Antibody design against an archaeal Roadblock/LC7 domain-containing protein

The target is a Roadblock/LC7 domain-containing protein from Archaea: MAPSALHWIEKDYSPRRWFAFMIEGVLRGLTDLEGVRVVLLVEQDGFVVHAQPAPLGIDSSVIESWNNLAKKAPSDALSTVVMEGGYLVLKPIQQRVLMTVCERSCNLGNVRRALQNLEWPS

The starting antibody Fv, with VH and VL each numbered sequentially: VH: QVQLVQSGAEVKKPGSSVKVSCKASGYSITYAYIHWVRQAPGQGLEWIGYIIGYSGYEEYNQNFKDKATITADESTNTAYMELSSLRSEDTAFYFCARTDVSSEYWGQGTTVTVSS VL: DIQLTQSPSSLSASVGDRVTMSCKSSQSFGSSFMGFIGLAWYQQKPGKAPKLLIYWASKLQSGVPSRFSGSGSGTDFTLTISSLQPEDIATYYCHQYRYGTTFGGGTKLEIK

Co-folded model of the target and the binder:
């Protein structure tokens, strides 16, 4: 294994940059799961902090409706919303919500396990 | 009103470097993904990479990892792209673009011409 | 590595015509589930930055005339202009953002 990624973090240390590097890696790992289409990290007020894919546009009305669902959900557990053709899995993380959008054909159990076992950078 | 304003045209010699700026106004770059795209004369669009404003985290197209360096400065609300070891093949229009929820903005483009 | 192939490379039509152009991907984007297909269409006029028309394969960007529409899933995508206008002279690019970032080669549209 090449240690070069850890090396550049040590040479160019910035807590914000290291945090973003780790978060982008988490989101990419989730999008690699079969059936996962979009993963978002969203603030309480609806601002998207991180997204994969890294889009040139996201419909804000959709994000707001999902954020409102997250506000109604338990703050200490995953919530799964069944939608036409798929699932929205909401993971509360501190003052943010990690939103995972999956096709119905996904392995929902695998997606939920990955989210439950997620080690979040702090 | 949201705008991205890029620095002016550059004429450079082979082997030199150039740094193009992209200043945002009307909106903070903090949670923006600022992309860089180039277009050689008469050619299509080519994605270079992006940076996330609050963190300085960047991702590159593999073809540009050794050519481009993207940076951002929150205090001036400006993103930068530096091209090193310029060759004639780097002659192109260079655009910055930002994406966020429900919006997309492009800079006006910066011509970089590499000639001896 | 994903490639986008646009056809035709150039196209000529009359004002009022229905115009279609194609973007084909080397890799499938799957079904049209909720419209989250990471494919966009851009319009670009000479000397200008690209302008976003369509995102998520079929969603119309705010401020874009309703004569523009996008469709498709899997590997085959289409941009349609229902009634061509003189100001629609441009080159049109498809752009995928599901598997990294790739642009198609473009379709140049001219009006007779």
């Amino acid at each position: 294994m090449a240690p070069s990624a850890l090396h550049w973090i040590e040479k160019d240390y910035s807590p914000r940059r290291w945090f973003a590097f780790m978060i982008e890696g988490v989101l990419r790992g989730l999008t690699d799961l079969e059936g996962v289409r979009v993963v978002l990290l969203v603030e309480q007020d609806g601002f998207v902090v991180h997204a994969q894919p890294a889009p040139l546009g996201i419909d804000s009305s959709v994000i707001e409706s999902w954020n409102n669902l997250a506000k109604k959900a338990p703050s200490d557990a995953l919530s799964t919303v069944v939608m036409e053709g798929g699932y929205l899995v909401l993971k509360p993380i501190q003052q943010r919500v990690l939103m995972t959008v999956c096709e119905r054909s996904c392995n929902l159990g695998n997606v939920r396990r990955a989210l439950q076992n997620l080690e979040w950078p702090s | 009103q949201v705008q991205l304003v890029q620095s002016g045209a550059e004429v450079k010699k082979p082997g030199s470097s150039v740094k193009v700026s992209c200043k945002a106004s009307g909106y903070s770059i903090t949670y923006a993904y600022i992309h860089w795209v180039r277009q050689a004369p008469g050619q299509g669009l080519e994605w270079i990479g992006y940076i996330i404003g609050y963190s300085g985290y960047e991702e590159y197209n593999q073809n540009f990892k050794d050519k481009a360096t993207i940076t951002a400065d929150e205090s001036t609300n400006t993103a930068y792209m530096e091209l090193s070891s310029l060759r004639s093949e780097d002659t192109a229009f260079y655009f910055c673009a930002r994406t966020d929820v429900s919006s997309e903005y492009w800079g006006q483009g910066t011509t970089v011409t590499v000639s001896s | 590595d994903i490639q986008l192939t646009q056809s035709p490379s150039s196209l000529s039509a009359s004002v009022g015509d229905r115009v279609t152009m194609s973007c084909k991907s080397s890799q499938s984007f799957g079904s049209s589930f909720m419209g989250f297909i990471g494919l966009a269409w851009y319009q670009q006029k000479p000397g200008k930055a690209p302008k976003l028309l369509i995102y998520w394969a079929s969603k119309l960007q705010s401020g874009v005339p309703s004569r523009f529409s996008g469709s498709g899933s899997g590997t085959d995508f289409t941009l349609t202009i229902s009634s061509l206008q003189p100001e629609d002279i441009a080159t049109y690019y498809c752009h995928q953002y599901r598997y990294g970032t790739t642009f198609g080669g473009g379709t140049k549209l001219e009006i007779k």

All structures and outcomes here are computed rather than measured, and real binding may differ.

Design 1. What happens when VH Y33A and VH E58T are made together? Prediction: Computed affinity decreases sharply. In the parent sequence, VH Tyr33 hydrogen-bonds to target Glu24 and the backbone of target Ala51, while VH Glu58 forms a salt bridge with target Arg17. Alanine lacks the ring and hydroxyl, threonine lacks the charge, and the antibody can no longer be placed reliably.

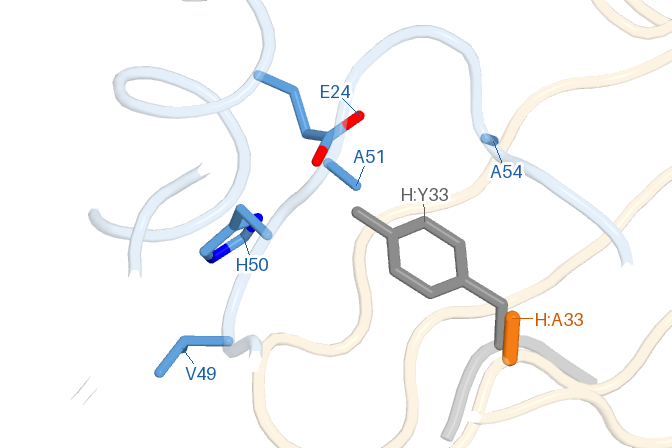
VH Y33A is overlaid on the earlier pose, with the old side chain gray, the new one orange, and target residues including Glu24, Ala51 and Ala54 blue. Each close-up shows one of several predicted models, with close polar atoms joined by dashes; the text goes by what most predictions agree on, which may be fewer bonds.

Design 2. How does VL F33D, trading a ring for an acid in CDR-L1, fare? Prediction: It is expected to boost binding greatly, and becomes the parent sequence. VL Phe33 lies against target Arg37, Gly85, Gly86 and Val101 through Glu103. Aspartate keeps the Gly85 contact and hydrogen-bonds through its backbone to target Glu103, which also gains a bond from VL Ser32. The loop may settle better, but two hydrogen bonds vanish elsewhere and aspartate sits near Glu103's like charge, so the contacts explain the gain only partly.

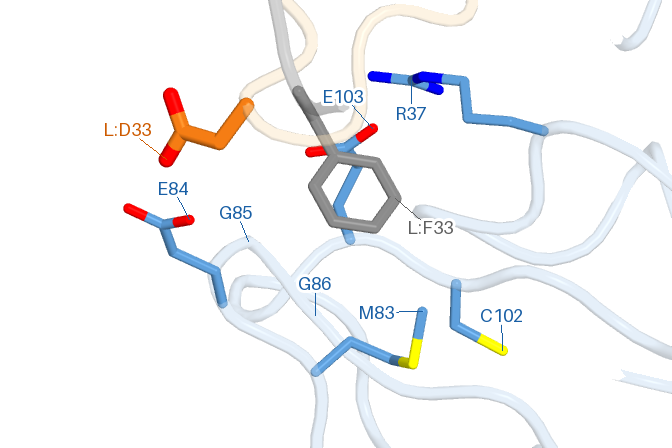
VL F33D is shown with target Arg37, Gly85 and Glu103.

Design 3. What do two new aromatics, VH E58W and VL S32Y, bring? Prediction: The pair is computed to be highly unfavorable. Tryptophan only grazes target Arg17, where glutamate makes a salt bridge. Tyrosine rests on target Arg37, giving up serine's hydrogen bond to target Glu103. Bulk apparently fails to repay these polar losses.

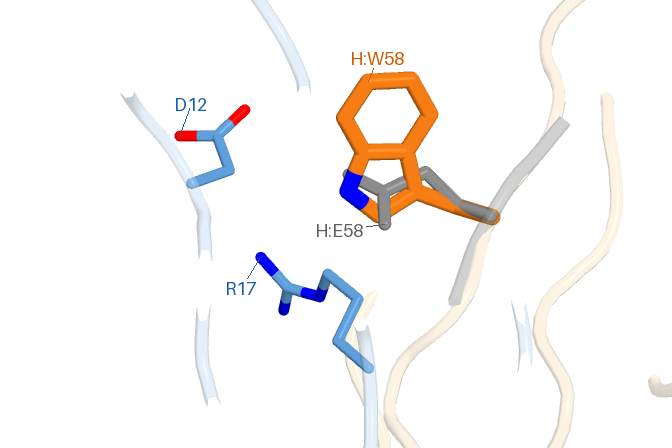
VH E58W appears with target Asp12 and Arg17.

Design 4. What follows from VH S55G in CDR-H2? Prediction: Modelled affinity falls steeply. VH Ser55 sits against target Arg16, and with glycine no dependable binding arrangement emerges. Removing the side chain may both cost that contact and loosen the loop.

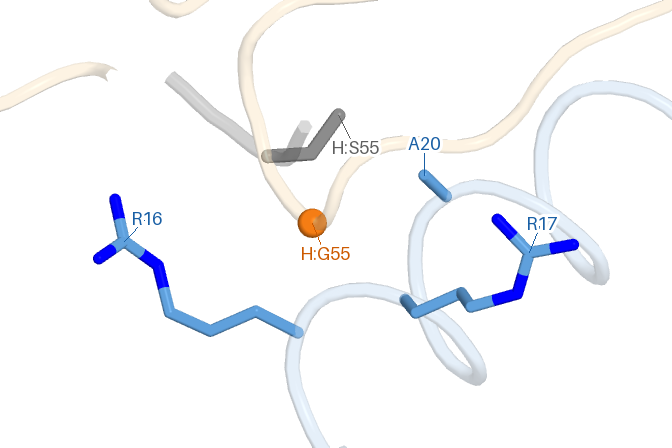
VH S55G is drawn with target Arg16, Arg17 and Ala20.

Design 5. How does VH E58L behave alone? Prediction: It is expected to diminish binding. The salt bridge to target Arg17 disappears, and leucine finds no lasting partner. This single substitution suggests that the negative charge is useful here.

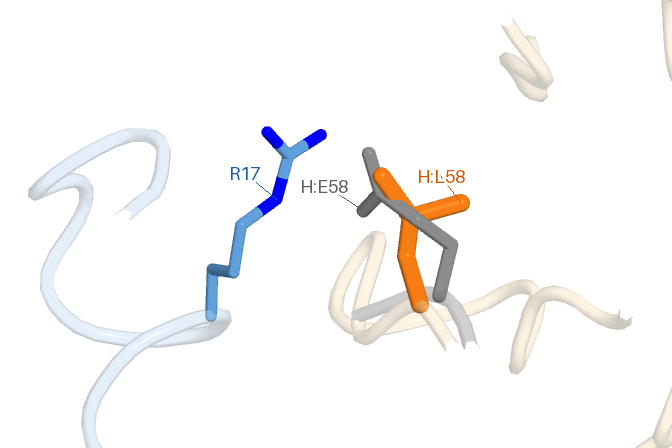
VH E58L is shown with target Arg17.

Design 6. What if two tyrosines become arginines, through VH Y57R and VL Y97R? Prediction: Computed affinity decreases greatly. VH Tyr57 covers target Ala20, Phe21 and Glu24 and hydrogen-bonds to target Arg28. Arginine gains a salt bridge to Glu24 but loses Phe21 and Arg28. At VL position 97, contact moves from target Pro53 to Leu56. The antibody shifts and VL Asp33 loses its contacts, disruption that seems to outweigh the new charge pair.

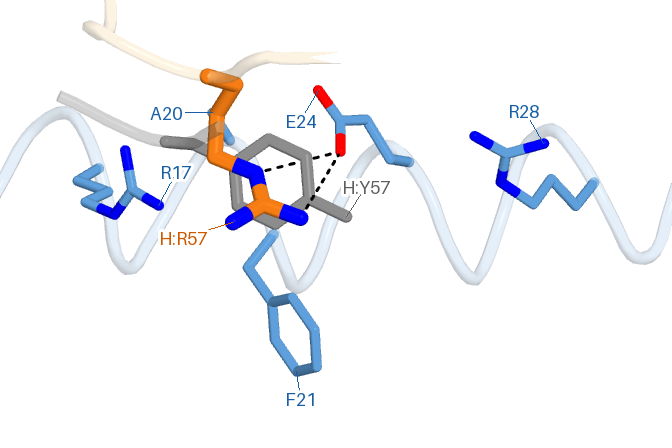
VH Y57R appears with target Ala20, Phe21, Glu24 and Arg28.

Design 7. Where do VH D100V and VL F36Y lead? Prediction: Together they are computed to be unfavorable. VH Asp100 only brushes target Leu56 and Gly57, and valine makes no consistent contact. VL Tyr36 keeps phenylalanine's contacts with target Arg37, Val38 and Val101 but loses Ile58. A hydroxyl may suit this largely nonpolar patch poorly, though either substitution could be responsible.

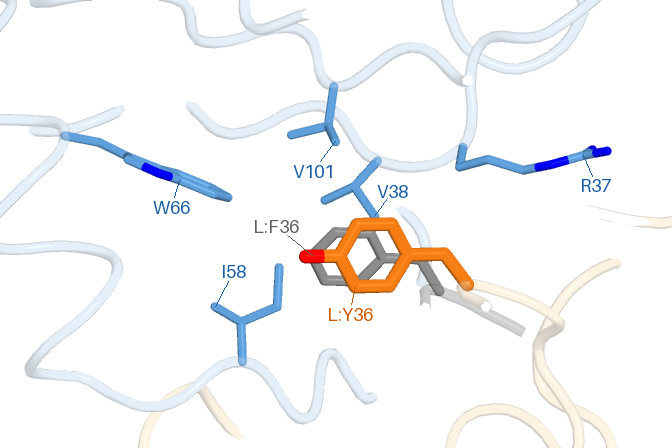
VL F36Y is drawn with target Arg37, Val38, Ile58 and Val101.

Design 8. What does VL R98G do in CDR-L3? Prediction: It is expected to diminish binding markedly. VL Arg98 hydrogen-bonds to the backbone of target Thr31, whereas glycine merely skims target Pro53. VL Trp56 also loses its packing against target Val38 and Pro53, and VH Tyr57 its bond to target Arg28, suggesting effects beyond the loop.

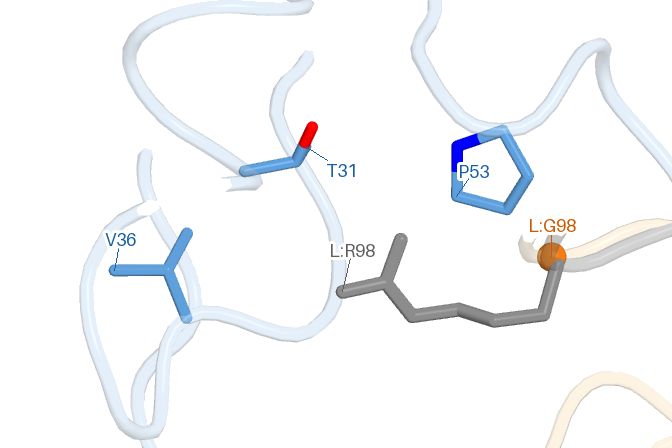
VL R98G is shown with target Thr31, Val36 and Pro53.

Design 9. How do adjacent opposite charges, VH G56E and VH Y57K, fare? Prediction: They are computed to be very unfavorable. In the parent sequence, VH Gly56 lightly touches target Arg17 and VH Tyr57 lies along the same helix. The variant has no trustworthy placement, so the cause is uncertain: the loop may need glycine's flexibility, tyrosine's ring, or both.

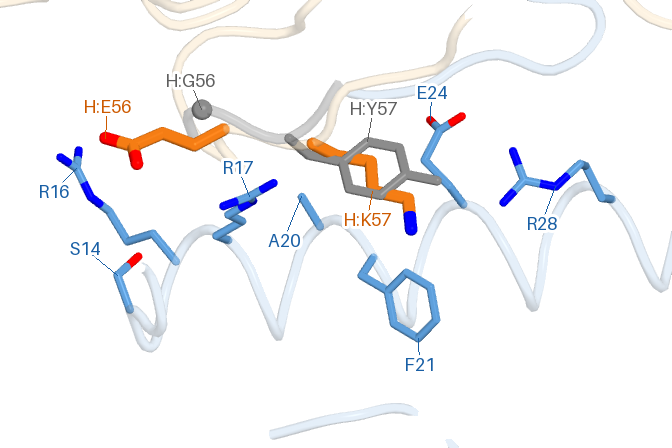
VH G56E and Y57K are overlaid on the earlier pose with target Arg17, Phe21, Glu24 and Arg28.

Design 10. What comes of combining VH Y50G with VL D33F? Prediction: Modelled affinity drops sharply. Glycine removes the ring that meets target Ala54, while phenylalanine displaces the aspartate at target Gly85 and Glu103, reversing design 2. No convincing complex is found, and both substitutions plausibly contribute.

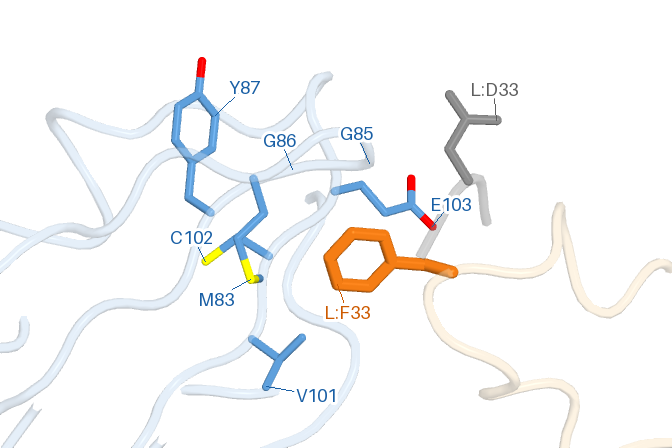
VL D33F appears with target Gly85, Val101 and Glu103.

Design 11. What about VH Y31R in CDR-H1 with VH S102D in CDR-H3? Prediction: The pair is expected to boost binding, and both enter the parent sequence. VH Tyr31 leans on target Val49, whereas arginine forms salt bridges with target Glu43 and Asp45 and rests against Phe47. VH Ser102 scarcely reaches target Ile58 and Ser60. Aspartate bonds backbone to backbone with Ile58 and hydrogen-bonds to Ser60's side chain and backbone, despite nearby target Asp59. VL Arg98 loses its bond to target Thr31, but both new residues find polar partners, so either may supply the gain.

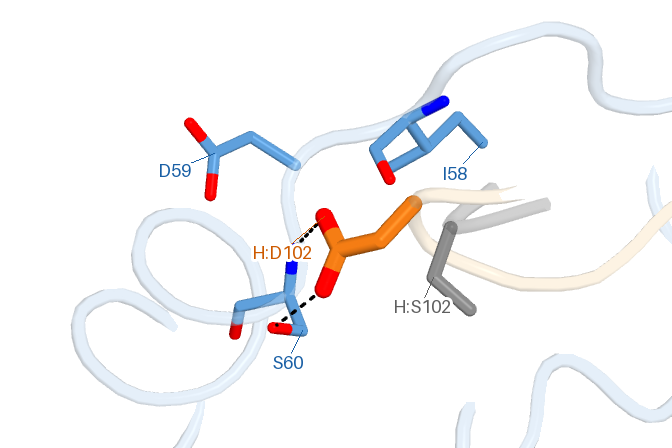
VH S102D is drawn with target Ile58, Asp59 and Ser60.

Design 12. What changes with VH V101T, which swaps a methyl for a hydroxyl? Prediction: Computed affinity is essentially unchanged, and the parent sequence stays. Valine contacts target Ser60, while threonine only grazes target Gly57 and Ile58. That contact may matter little, or new packing between VH Glu58 and target Phe21 may compensate.

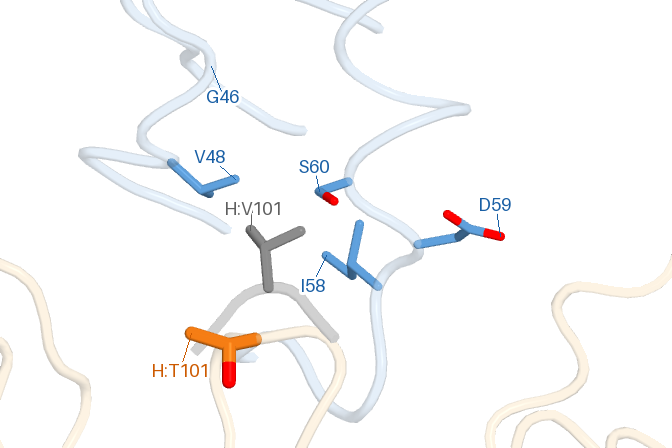
VH V101T is shown with target Val48, Ile58 and Ser60.

Design 13. How does VH Y50N affect the complex? Prediction: It is computed to be strongly unfavorable. Tyrosine presses against target Ala54, which the shorter asparagine hardly reaches. Target Arg28 also loses its hydrogen bond with VH Tyr57 and its salt bridge with VH Glu59, so the ring probably helps position its CDR-H2 neighbors.

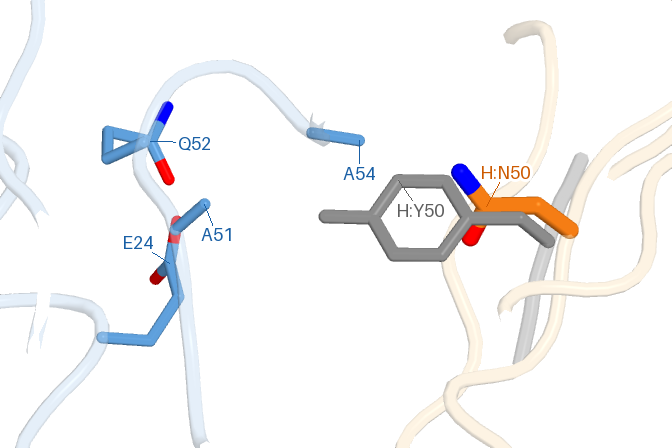
VH Y50N appears with target Glu24, Gln52 and Ala54.

Design 14. What results from VH Y57D with VL R98S? Prediction: Modelled affinity decreases substantially. Aspartate keeps tyrosine's contact with target Ala20, loses Phe21 and Arg28, and brings a like charge close to target Glu24. VL Arg98 makes only glancing contacts in this parent sequence, and serine adds a hydrogen bond to target Arg37. VH Asp102, however, loses its bonds to target Ser60. Repulsion and lost packing are plausible causes, though neither substitution is isolated.

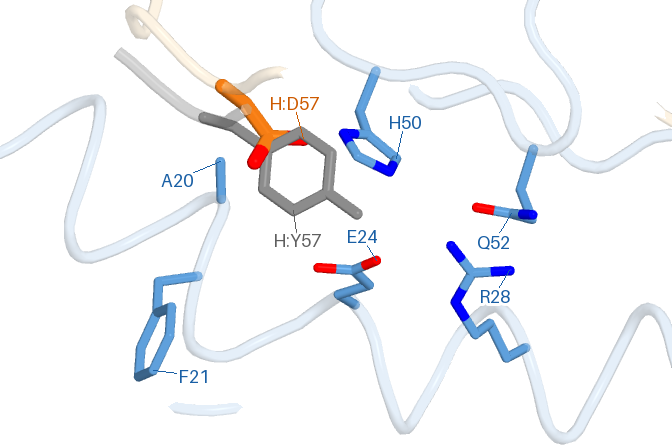
VH Y57D is drawn with target Ala20, Phe21, Glu24 and Arg28.

The best overall is design 11, which carries VL F33D, VH Y31R and VH S102D and is predicted to bind far better than the start: VH: QVQLVQSGAEVKKPGSSVKVSCKASGYSITRAYIHWVRQAPGQGLEWIGYIIGYSGYEEYNQNFKDKATITADESTNTAYMELSSLRSEDTAFYFCARTDVDSEYWGQGTTVTVSS VL: DIQLTQSPSSLSASVGDRVTMSCKSSQSFGSSDMGFIGLAWYQQKPGKAPKLLIYWASKLQSGVPSRFSGSGSGTDFTLTISSLQPEDIATYYCHQYRYGTTFGGGTKLEIK

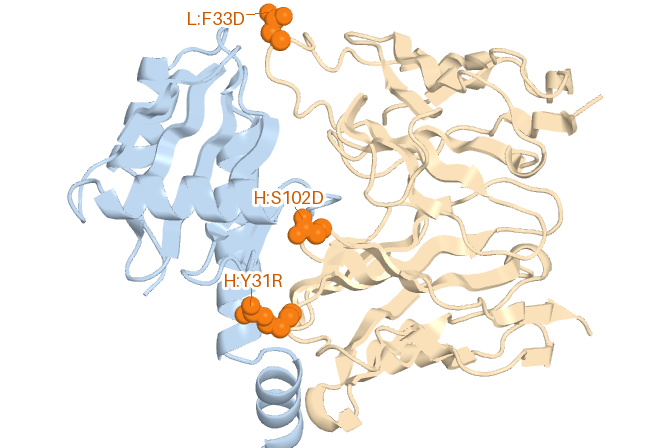
The final complex shows the target in pale blue, the antibody in pale orange, and side chains differing from the start as orange spheres.

What does this target want from a binder? The predictions favor complementary charges: acids at VH 58 and 59 for target Arg17 and Arg28, and arginine at VH 31 for target Glu43 and Asp45, tested only alongside the hydrogen-bonding aspartate at VH 102. They favor tyrosines at VH 33 and 50 around target Ala54, and at VH 57 along the target helix, although only position 50 is tested alone. In VL, they prefer aspartate to phenylalanine at 33, with nonpolar Met34 and Phe36 covering target Val101.

They argue against glycine at VH 55 or VL 98, shrinking VH Tyr50, and removing the charge of VH Glu58. Every design with a charge at VH 57 is also computed to be much worse, though each carries a second substitution.